Client: What chemical problem does this site on the LRRCT domain of human NLR family member X1 pose for a nanobody?

Consultant: Its mostly helical surface mixes aromatic and aliphatic side chains with charges of both signs. A binder must cover the greasy patches without burying a charge unpaired.

Client: Here is the target: VSEYWSVILSEVQRNLNSWDRARVQRHLELLLRDLEDSRGATLNPWRKAQLLRVEGEVRALLEQL

And the starting nanobody: DVQLVESGGGLVQPGGSLRLSCAASGFTSGIRSMGWFRQAPGKEREFIGSIYWRQGDTFYAVSEKGRFTISRDNSKNTLYLQMNSLRPEDTAVYYCAALALRGGALYDYWGQGTLVTVSS

Folding the sequences together gives this model.
Amino acid sequence: VSEYWSVILSEVQRNLNSWDRARVQRHLELLLRDLEDSRGATLNPWRKAQLLRVEGEVRALLEQL
Amino acid sequence: DVQLVESGGGLVQPGGSLRLSCAASGFTSGIRSMGWFRQAPGKEREFIGSIYWRQGDTFYAVSEKGRFTISRDNSKNTLYLQMNSLRPEDTAVYYCAALALRGGALYDYWGQGTLVTVSS
């Protein structure tokens, strides 16, 4: 998982109750779309599995909103 | 490949302003988003804000809301961070980063950082 996503997800997790819900949701939805597109385009099964794990983390955060 | 170069860091007094730039070069057609991050001595790297390149949506960390503004110049593939009302606790190395598609996968790219020192 890239450091870019890791730092952003950590910030969202730490500040769930402090953030503008609509903006956080929009940001996570855009990130999820990018992850899904990358997974759909990736041929390597190991990279597909890694992307699925990150997608799961993003979906879990969306459910907490 | 994508190369990111930050500039504009330096020494500034509390209450002052700085504008950071991040020039993207190389293969840039796949950029999906870009963002600013920082790391102070002894602390973890933290998110400041990001912009989704095609959509223009911006997203800021709660702690930075209102003082920092992210903007871009698509014709130059350049990301900016305008920082106002700077405080000593804003002292850090500021990093530009990008997410870009390469061969159908997303990769992150990072600049080397630019030092901002806020001191009286």

Consultant: All structures here are modelled, and all binding effects are predicted from them, not measured. Numbering is sequential along each chain, not an antibody scheme. Swaps are always in the binder, and the residues they touch are the target's.

Client: The first trial is p.Arg32Tyr/p.Tyr107Glu. In CDR1, Arg32 forms a salt bridge with target Asp34; in CDR3, Tyr107 grazes Arg47. How well does the binder bind afterward?

Consultant: Probably slightly better, so this becomes the current lead. Tyr32 rests on target Leu31, and Glu107 brushes Ser2. Binder Arg54 takes over the bridge to Asp34, which may offset losing the original.

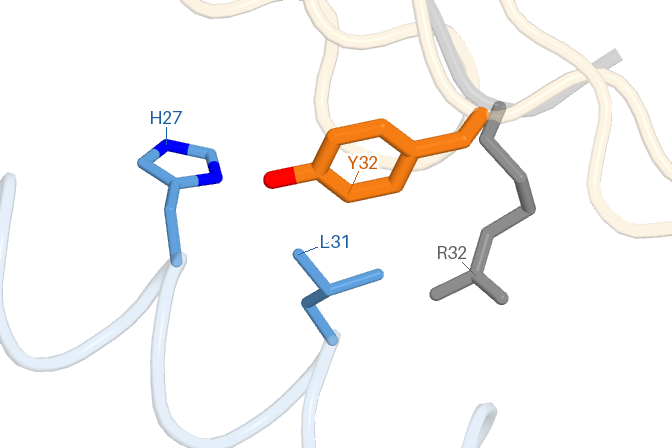
The p.Arg32Tyr swap near target His27 and Leu31, with the old side chain gray, the new orange and target residues blue. These views use one predicted model apiece and draw its polar contacts as dashes; the text follows the consensus of the predictions, so the two can differ.

Client: Ser33 hydrogen-bonds to target Tyr4, and CDR3's Leu106 lies against Trp5 and Val54. Does p.Ser33Thr/p.Leu106Ile disrupt association?

Consultant: No, predicted association is unaffected, and the current lead stays. Thr33 packs against Tyr4, while Ile106 keeps only Val54. Binder Ser50 now bonds to Tyr4, possibly compensating.

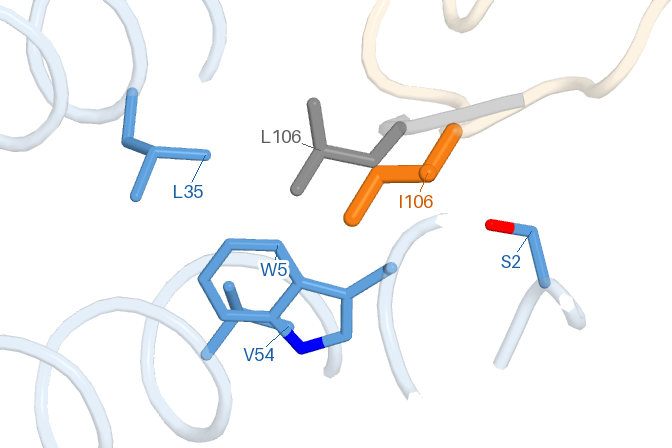
The p.Leu106Ile swap with target Ser2, Trp5, Leu35 and Val54.

Client: In CDR3, Leu99 covers target Tyr4 and Trp5, and Leu101 meets Asp34, Leu35 and Ser38. What's p.Leu99Met/p.Leu101Gly likely to do to binding?

Consultant: Likely nothing, so neither is kept. Met99 covers the same rings, while Gly101 has no lasting contact. The binder repositions, and fresh packing elsewhere may cover the loss.

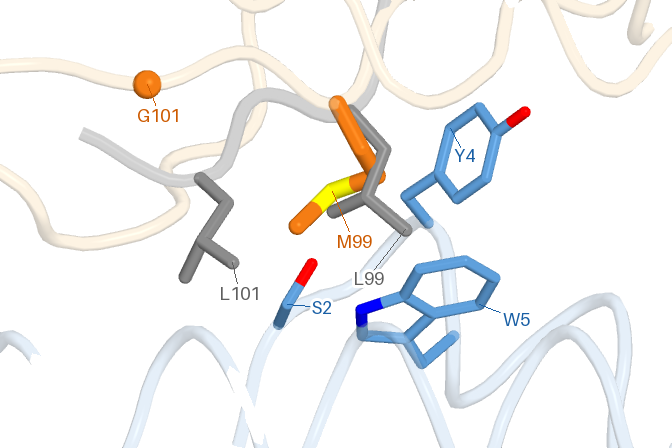
The p.Leu99Met/p.Leu101Gly swaps with target Ser2, Tyr4 and Trp5.

Client: CDR2's Gln55 touches target His27 and Leu30, while CDR3's Asp108 hydrogen-bonds to the backbone of Glu3 and Tyr4. Does p.Gln55Asp/p.Asp108Glu sacrifice binding strength?

Consultant: Yes, predicted strength falls, and the pair is dropped. Glu108 keeps the backbone bonds. Asp55 gives up the packing and bridges to target Arg26, but binder Asp57 loses its own bridge there, so the new pairing may merely replace an old one.

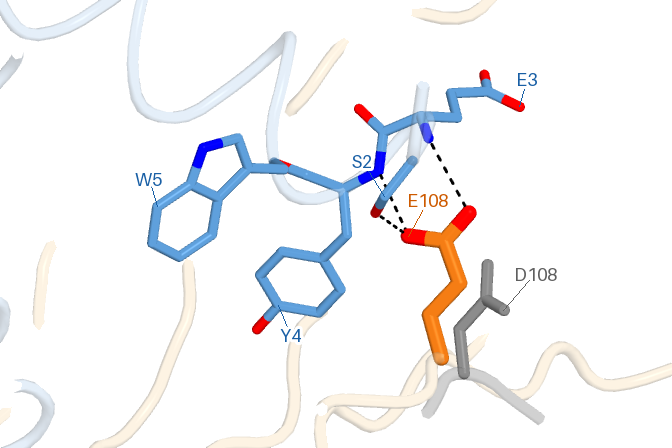
The p.Asp108Glu swap with target Ser2, Glu3, Tyr4 and Trp5.

Client: Starting from those same contacts, how well does it bind after p.Gln55Ser/p.Asp108Tyr?

Consultant: Probably far less well. No reliable pose emerges to explain why, though a bulky ring may be a poor substitute for a carboxylate holding the target's backbone.

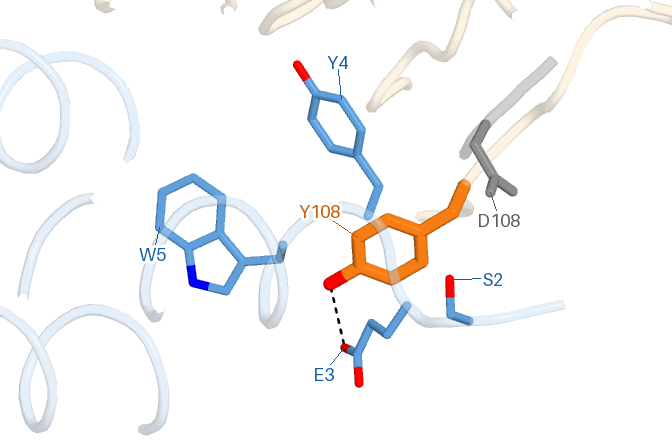
The p.Asp108Tyr swap with target Ser2, Glu3, Tyr4 and Trp5.

Client: Ser33 bonds to target Tyr4, and CDR3's Gly104 skims Ser38, Arg47 and Leu51. Does p.Ser33Asn/p.Gly104Gln disrupt association?

Consultant: Yes, association is predicted to suffer. Both swaps add bulk, but the binder's placement is too uncertain to blame either.

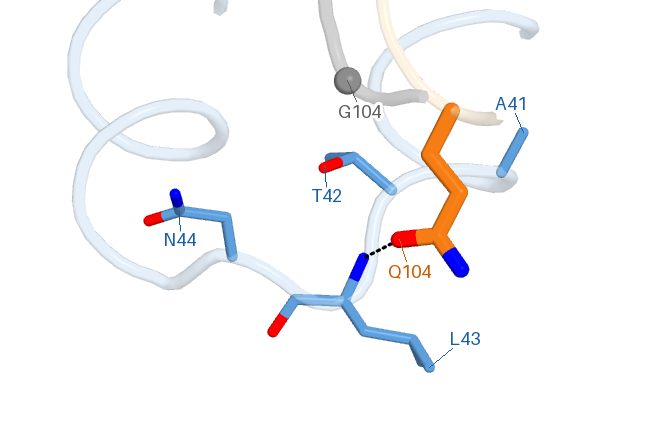
The p.Gly104Gln swap with target Ala41, Thr42, Leu43 and Asn44.

Client: What's p.Ala97Val/p.Gly104Val likely to do? It changes that lightly touching glycine and Ala97, which sits against target Tyr4.

Consultant: Likely diminish binding, so the current lead stands. There is no trustworthy pose; branched side chains might crowd Tyr4 or restrict CDR3.

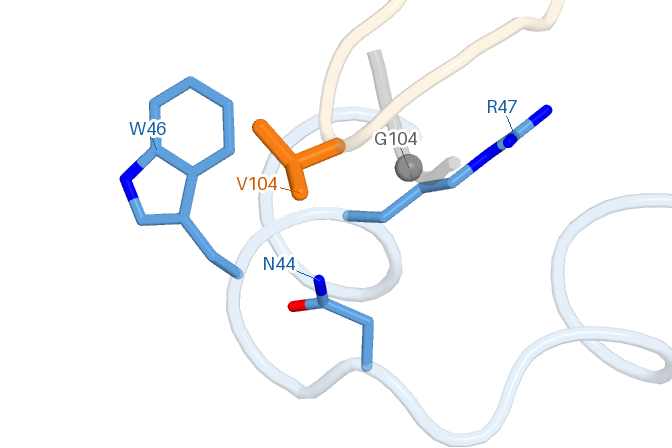
The p.Gly104Val swap with target Asn44, Trp46 and Arg47.

Client: Ser33 still bonds to target Tyr4, and CDR2's Tyr52 leans on His27. Does p.Ser33Thr/p.Tyr52His sacrifice strength?

Consultant: No, predicted strength improves, making this the current lead. In a shifted pose, Thr33 packs against Tyr4 and bonds to His27, while His52 bonds to Asp34 and the Leu30 backbone. A smaller polar ring may suit this spot, though the swaps' contributions can't be separated.

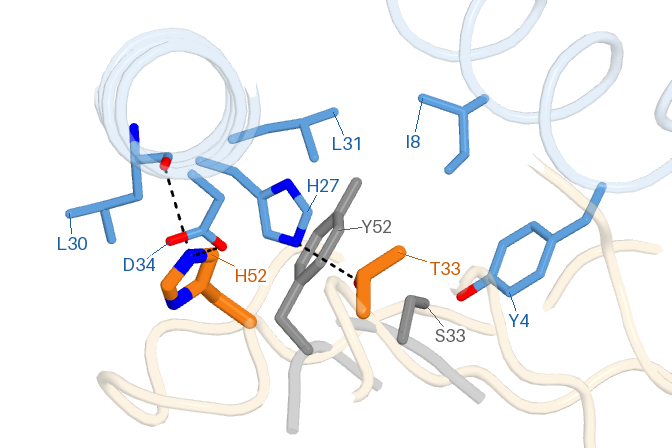
The p.Ser33Thr/p.Tyr52His swaps with target Tyr4, His27, Leu30 and Asp34.

Client: Thr33 now meets target Tyr4 and His27, and the backbone of binder Met34 bonds to Tyr4. How well does it bind after p.Thr33Glu/p.Met34Val?

Consultant: Probably less well. Glu33 hydrogen-bonds to both rings, but Val34 hardly reaches Tyr4. Burying a charge beside target Leu31 may cost more than those bonds repay.

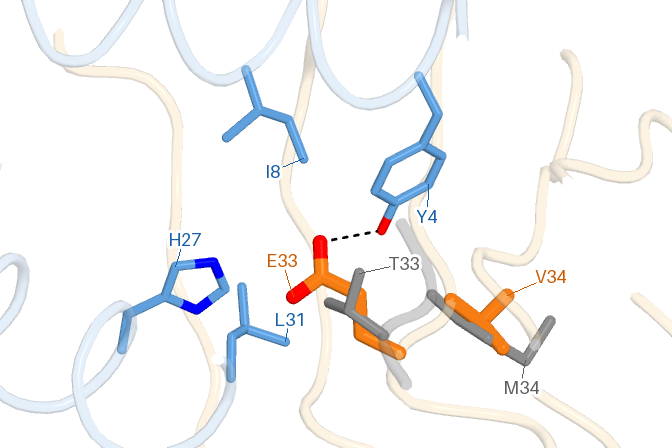
The p.Thr33Glu/p.Met34Val swaps with target Tyr4, Ile8, His27 and Leu31.

Client: CDR3's Ala105 has no stable partner, and Asp108 holds the target backbone near the like-charged Glu3. Does p.Ala105Asp/p.Asp108Glu disrupt association?

Consultant: No, computed association is about the same, and neither is kept. Asp105 only grazes target Gln50. Glu108 retains both the backbone bonds and the unfavorable neighbor, suggesting either acid can serve.

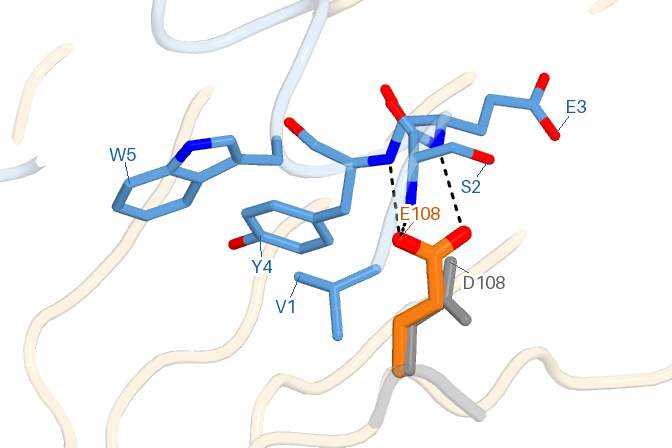
The p.Asp108Glu swap with target Val1 through Trp5.

Client: Thr33 bonds to target His27, and His52 to Leu30 and Asp34. What's p.Thr33Ser/p.His52Arg likely to do?

Consultant: Likely diminish binding sharply, with no dependable pose to inspect. Earlier leads carried Ser33, so I suspect the long arginine fits poorly, but that is inference.

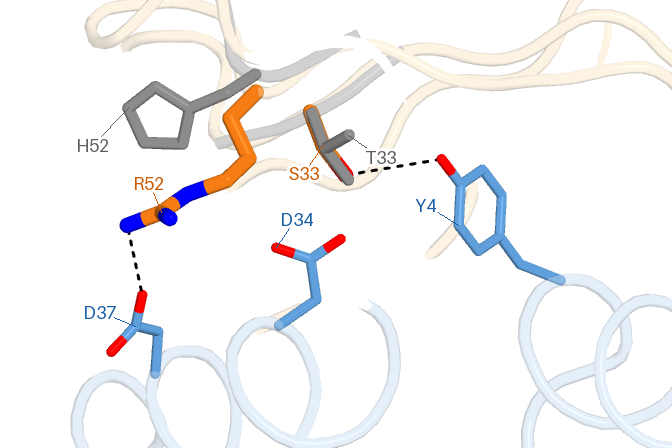
The p.Thr33Ser/p.His52Arg swaps with target Tyr4, Asp34 and Asp37.

Client: CDR1's Gly35 bonds through its backbone to target Tyr4, and CDR2's Arg54 bridges Asp34 and Asp37. Does p.Gly35Trp/p.Arg54His sacrifice strength?

Consultant: No, modelled strength is preserved, and the current lead stays. His54 loses both bridges, while Trp35 lies against Tyr4, perhaps trading charge pairing for aromatic contact.

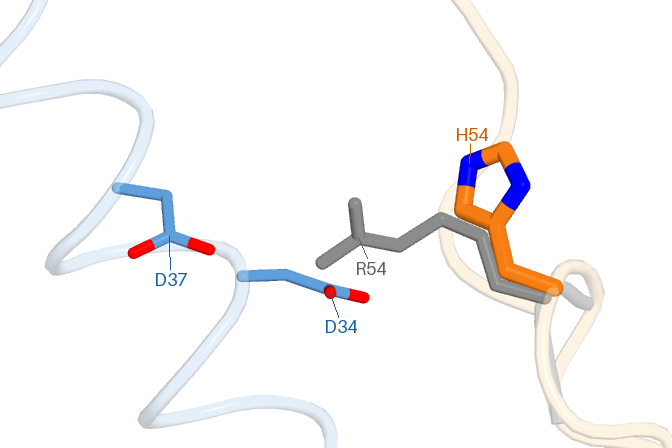
The p.Arg54His swap with target Asp34 and Asp37.

Client: His52 bonds to target Leu30 and Asp34, while CDR3's Ala98 brushes Tyr4. How well does it bind after p.His52Ala/p.Ala98Val?

Consultant: Probably about as well, so nothing is carried forward. Both new residues make only glancing contact. Binder Gln55 picks up a bond to Asp34, which may make the histidine dispensable.

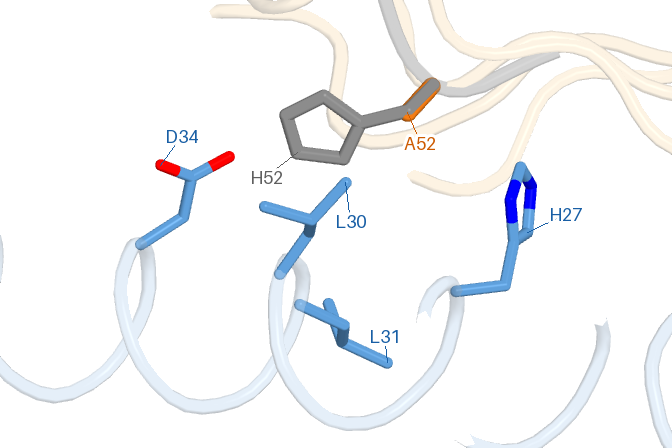
The p.His52Ala swap with target His27, Leu30, Leu31 and Asp34.

Client: Does p.Ser50Gln/p.His52Thr disrupt association? It replaces that same histidine and the CDR2 serine bonded to target Tyr4.

Consultant: No, association is expected to be unaffected, and the current lead holds. Gln50 bonds to Tyr4 and His27 and touches Ile8, while Thr52 meets Leu31. These contacts plausibly balance the histidine's lost bonds.

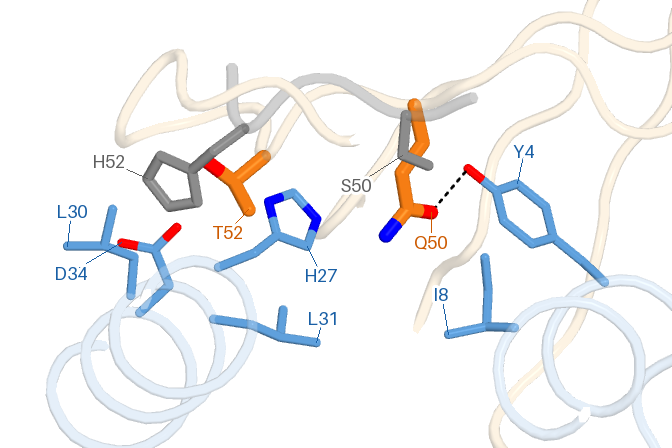
The p.Ser50Gln/p.His52Thr swaps with target Tyr4, Ile8, His27 and Leu31.

Client: Tyr32 covers target Leu31, Asp34 and Leu35 and bonds to Ser38; Leu101 touches Leu51. What's p.Tyr32Arg/p.Leu101Arg likely to do?

Consultant: Likely diminish binding, though with some doubt. The pose moves, and Arg32 bridges Asp34 and Asp37, but Arg101 finds little to hold. Lost hydrophobic packing may outweigh the bridges.

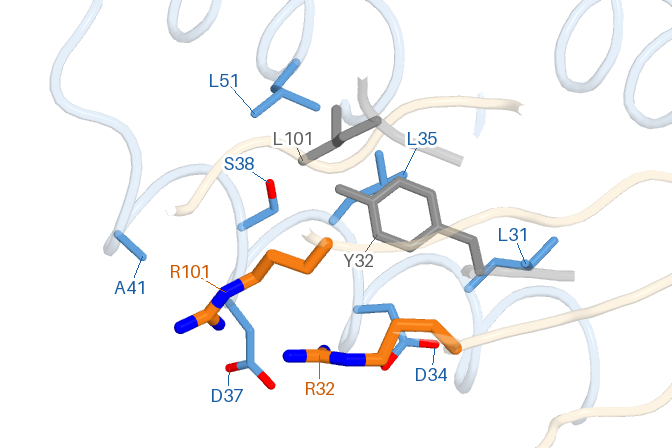
The p.Tyr32Arg/p.Leu101Arg swaps with target Asp34, Asp37, Ser38 and Leu51.

Client: His52 holds target Leu30 and Asp34, and Asp108 the backbone of Glu3 and Tyr4. Does p.His52Asn/p.Asp108Ser sacrifice strength?

Consultant: Probably, although this prediction is tentative; the pair is dropped. Asn52 bonds to His27, while Ser108 scarcely reaches the target. Since smaller residues are tolerated at binder position 52, the lost backbone bonds seem the likelier cause.

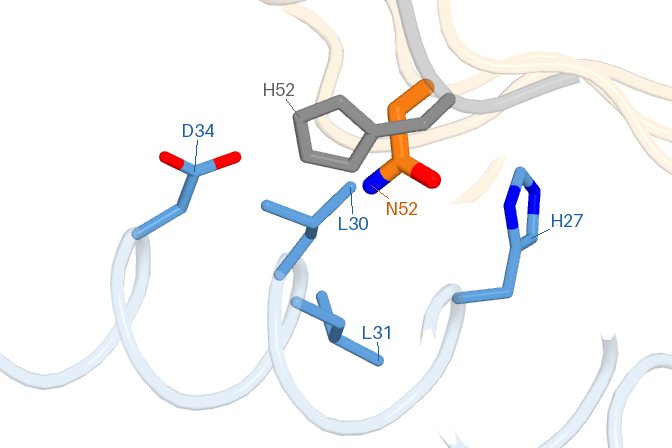
The p.His52Asn swap with target His27, Leu30, Leu31 and Asp34.

Client: Tyr32 still lies along target Leu31, Asp34, Leu35 and Ser38, and Gln55 touches Leu30. How well does it bind after p.Tyr32Arg/p.Gln55Glu?

Consultant: Probably far better, and this becomes the current lead. The binder resettles, with Arg32 bridging Asp34 and Asp37, and Glu55 bridging Arg26 while still touching Leu30. Unlike the shorter Asp55, glutamate shares Arg26 with binder Asp57. Matching both charged patches may explain the gain; Arg32 also appears in less favored designs, so it can't take sole credit.

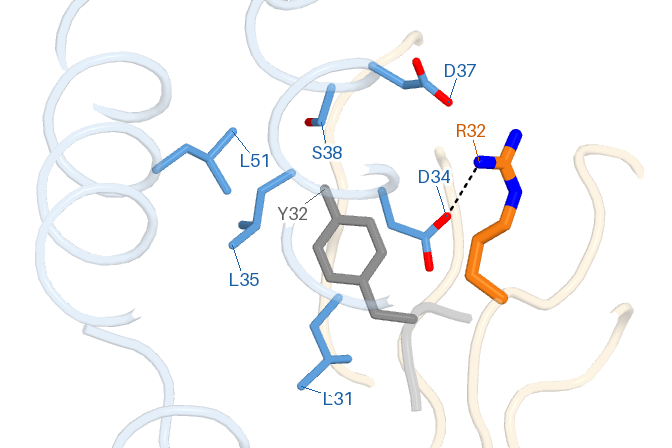
The p.Tyr32Arg swap with target Leu31, Asp34, Leu35, Asp37 and Ser38.

Client: His52 now touches target Leu30 and bonds to Asp34, and Ala105 skims Ser38 and Thr42. Does p.His52Phe/p.Ala105Asp disrupt association?

Consultant: Yes, predicted association weakens, even though Asp105 bonds to Thr42 and bridges Arg47. Phe52 packs against His27, Leu30 and Leu31 but cannot hydrogen-bond to Asp34, and binder Glu55 loses its bridge. Those losses may dominate.

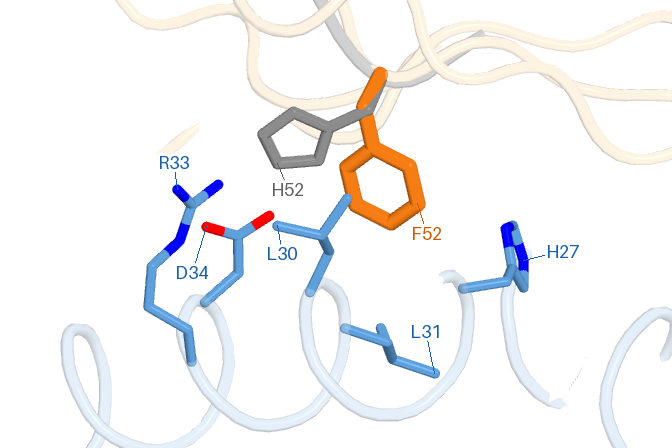
The p.His52Phe swap with target His27, Leu30, Leu31 and Asp34.

Client: Glu107 bridges target Arg47, and Asp108 touches Ser2 and bonds to the Tyr4 backbone. Does p.Glu107His/p.Asp108Glu sacrifice strength?

Consultant: No, computed strength is preserved, and the current lead stays. His107 rests against Arg47, and Glu108 keeps the backbone bond and adds one to Ser2. That may offset the bridges lost at binder positions 107 and 55.

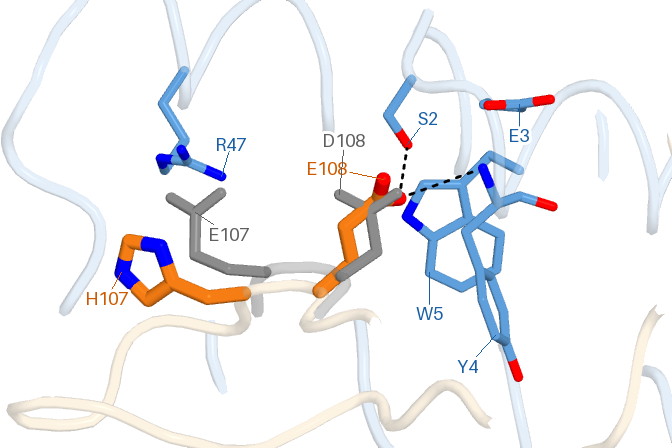
The p.Glu107His/p.Asp108Glu swaps with target Ser2, Tyr4 and Arg47.

Client: Which design comes out best overall?

Consultant: The one carrying p.Ser33Thr/p.Tyr52His/p.Gln55Glu/p.Tyr107Glu, with its original Arg32 restored. It is predicted to bind far better than the start, with moderate confidence in the interface.

Its sequence is: DVQLVESGGGLVQPGGSLRLSCAASGFTSGIRTMGWFRQAPGKEREFIGSIHWREGDTFYAVSEKGRFTISRDNSKNTLYLQMNSLRPEDTAVYYCAALALRGGALEDYWGQGTLVTVSS

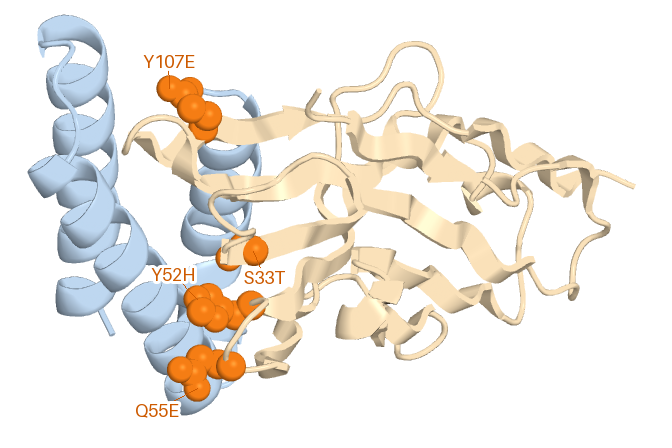
The final complex, with the target pale blue, the binder pale orange and side chains that differ from the start as orange spheres.

Client: So what does this target want from a binder?

Consultant: The predictions favor hydrophobic cover flanked by matched charges. Binder Phe37, Ala97, Leu99 and Trp110 surround target Tyr4, binder Phe47 meets target Ile8, and binder Phe59 and Val62 cover target Trp19, though most of these positions go unvaried.

For the charges, they favor binder Arg32 facing target Asp34 and Asp37, together with binder Glu55 and Asp57 facing target Arg26. Binder position 108 appears to want an acid, of either length, against the target's backbone. Thr33 with His52 is a favored binder pair, although alanine or threonine at 52 is tolerated alongside other swaps.

They lean against binder variants with arginine or phenylalanine at 52, glutamate or asparagine at 33, tyrosine or serine at 108, arginine at 101, or added bulk at 97 and 104. Each warning rests on paired swaps, so individual blame is uncertain. Above all, the predictions favor new salt bridges when the surrounding contacts can accommodate them.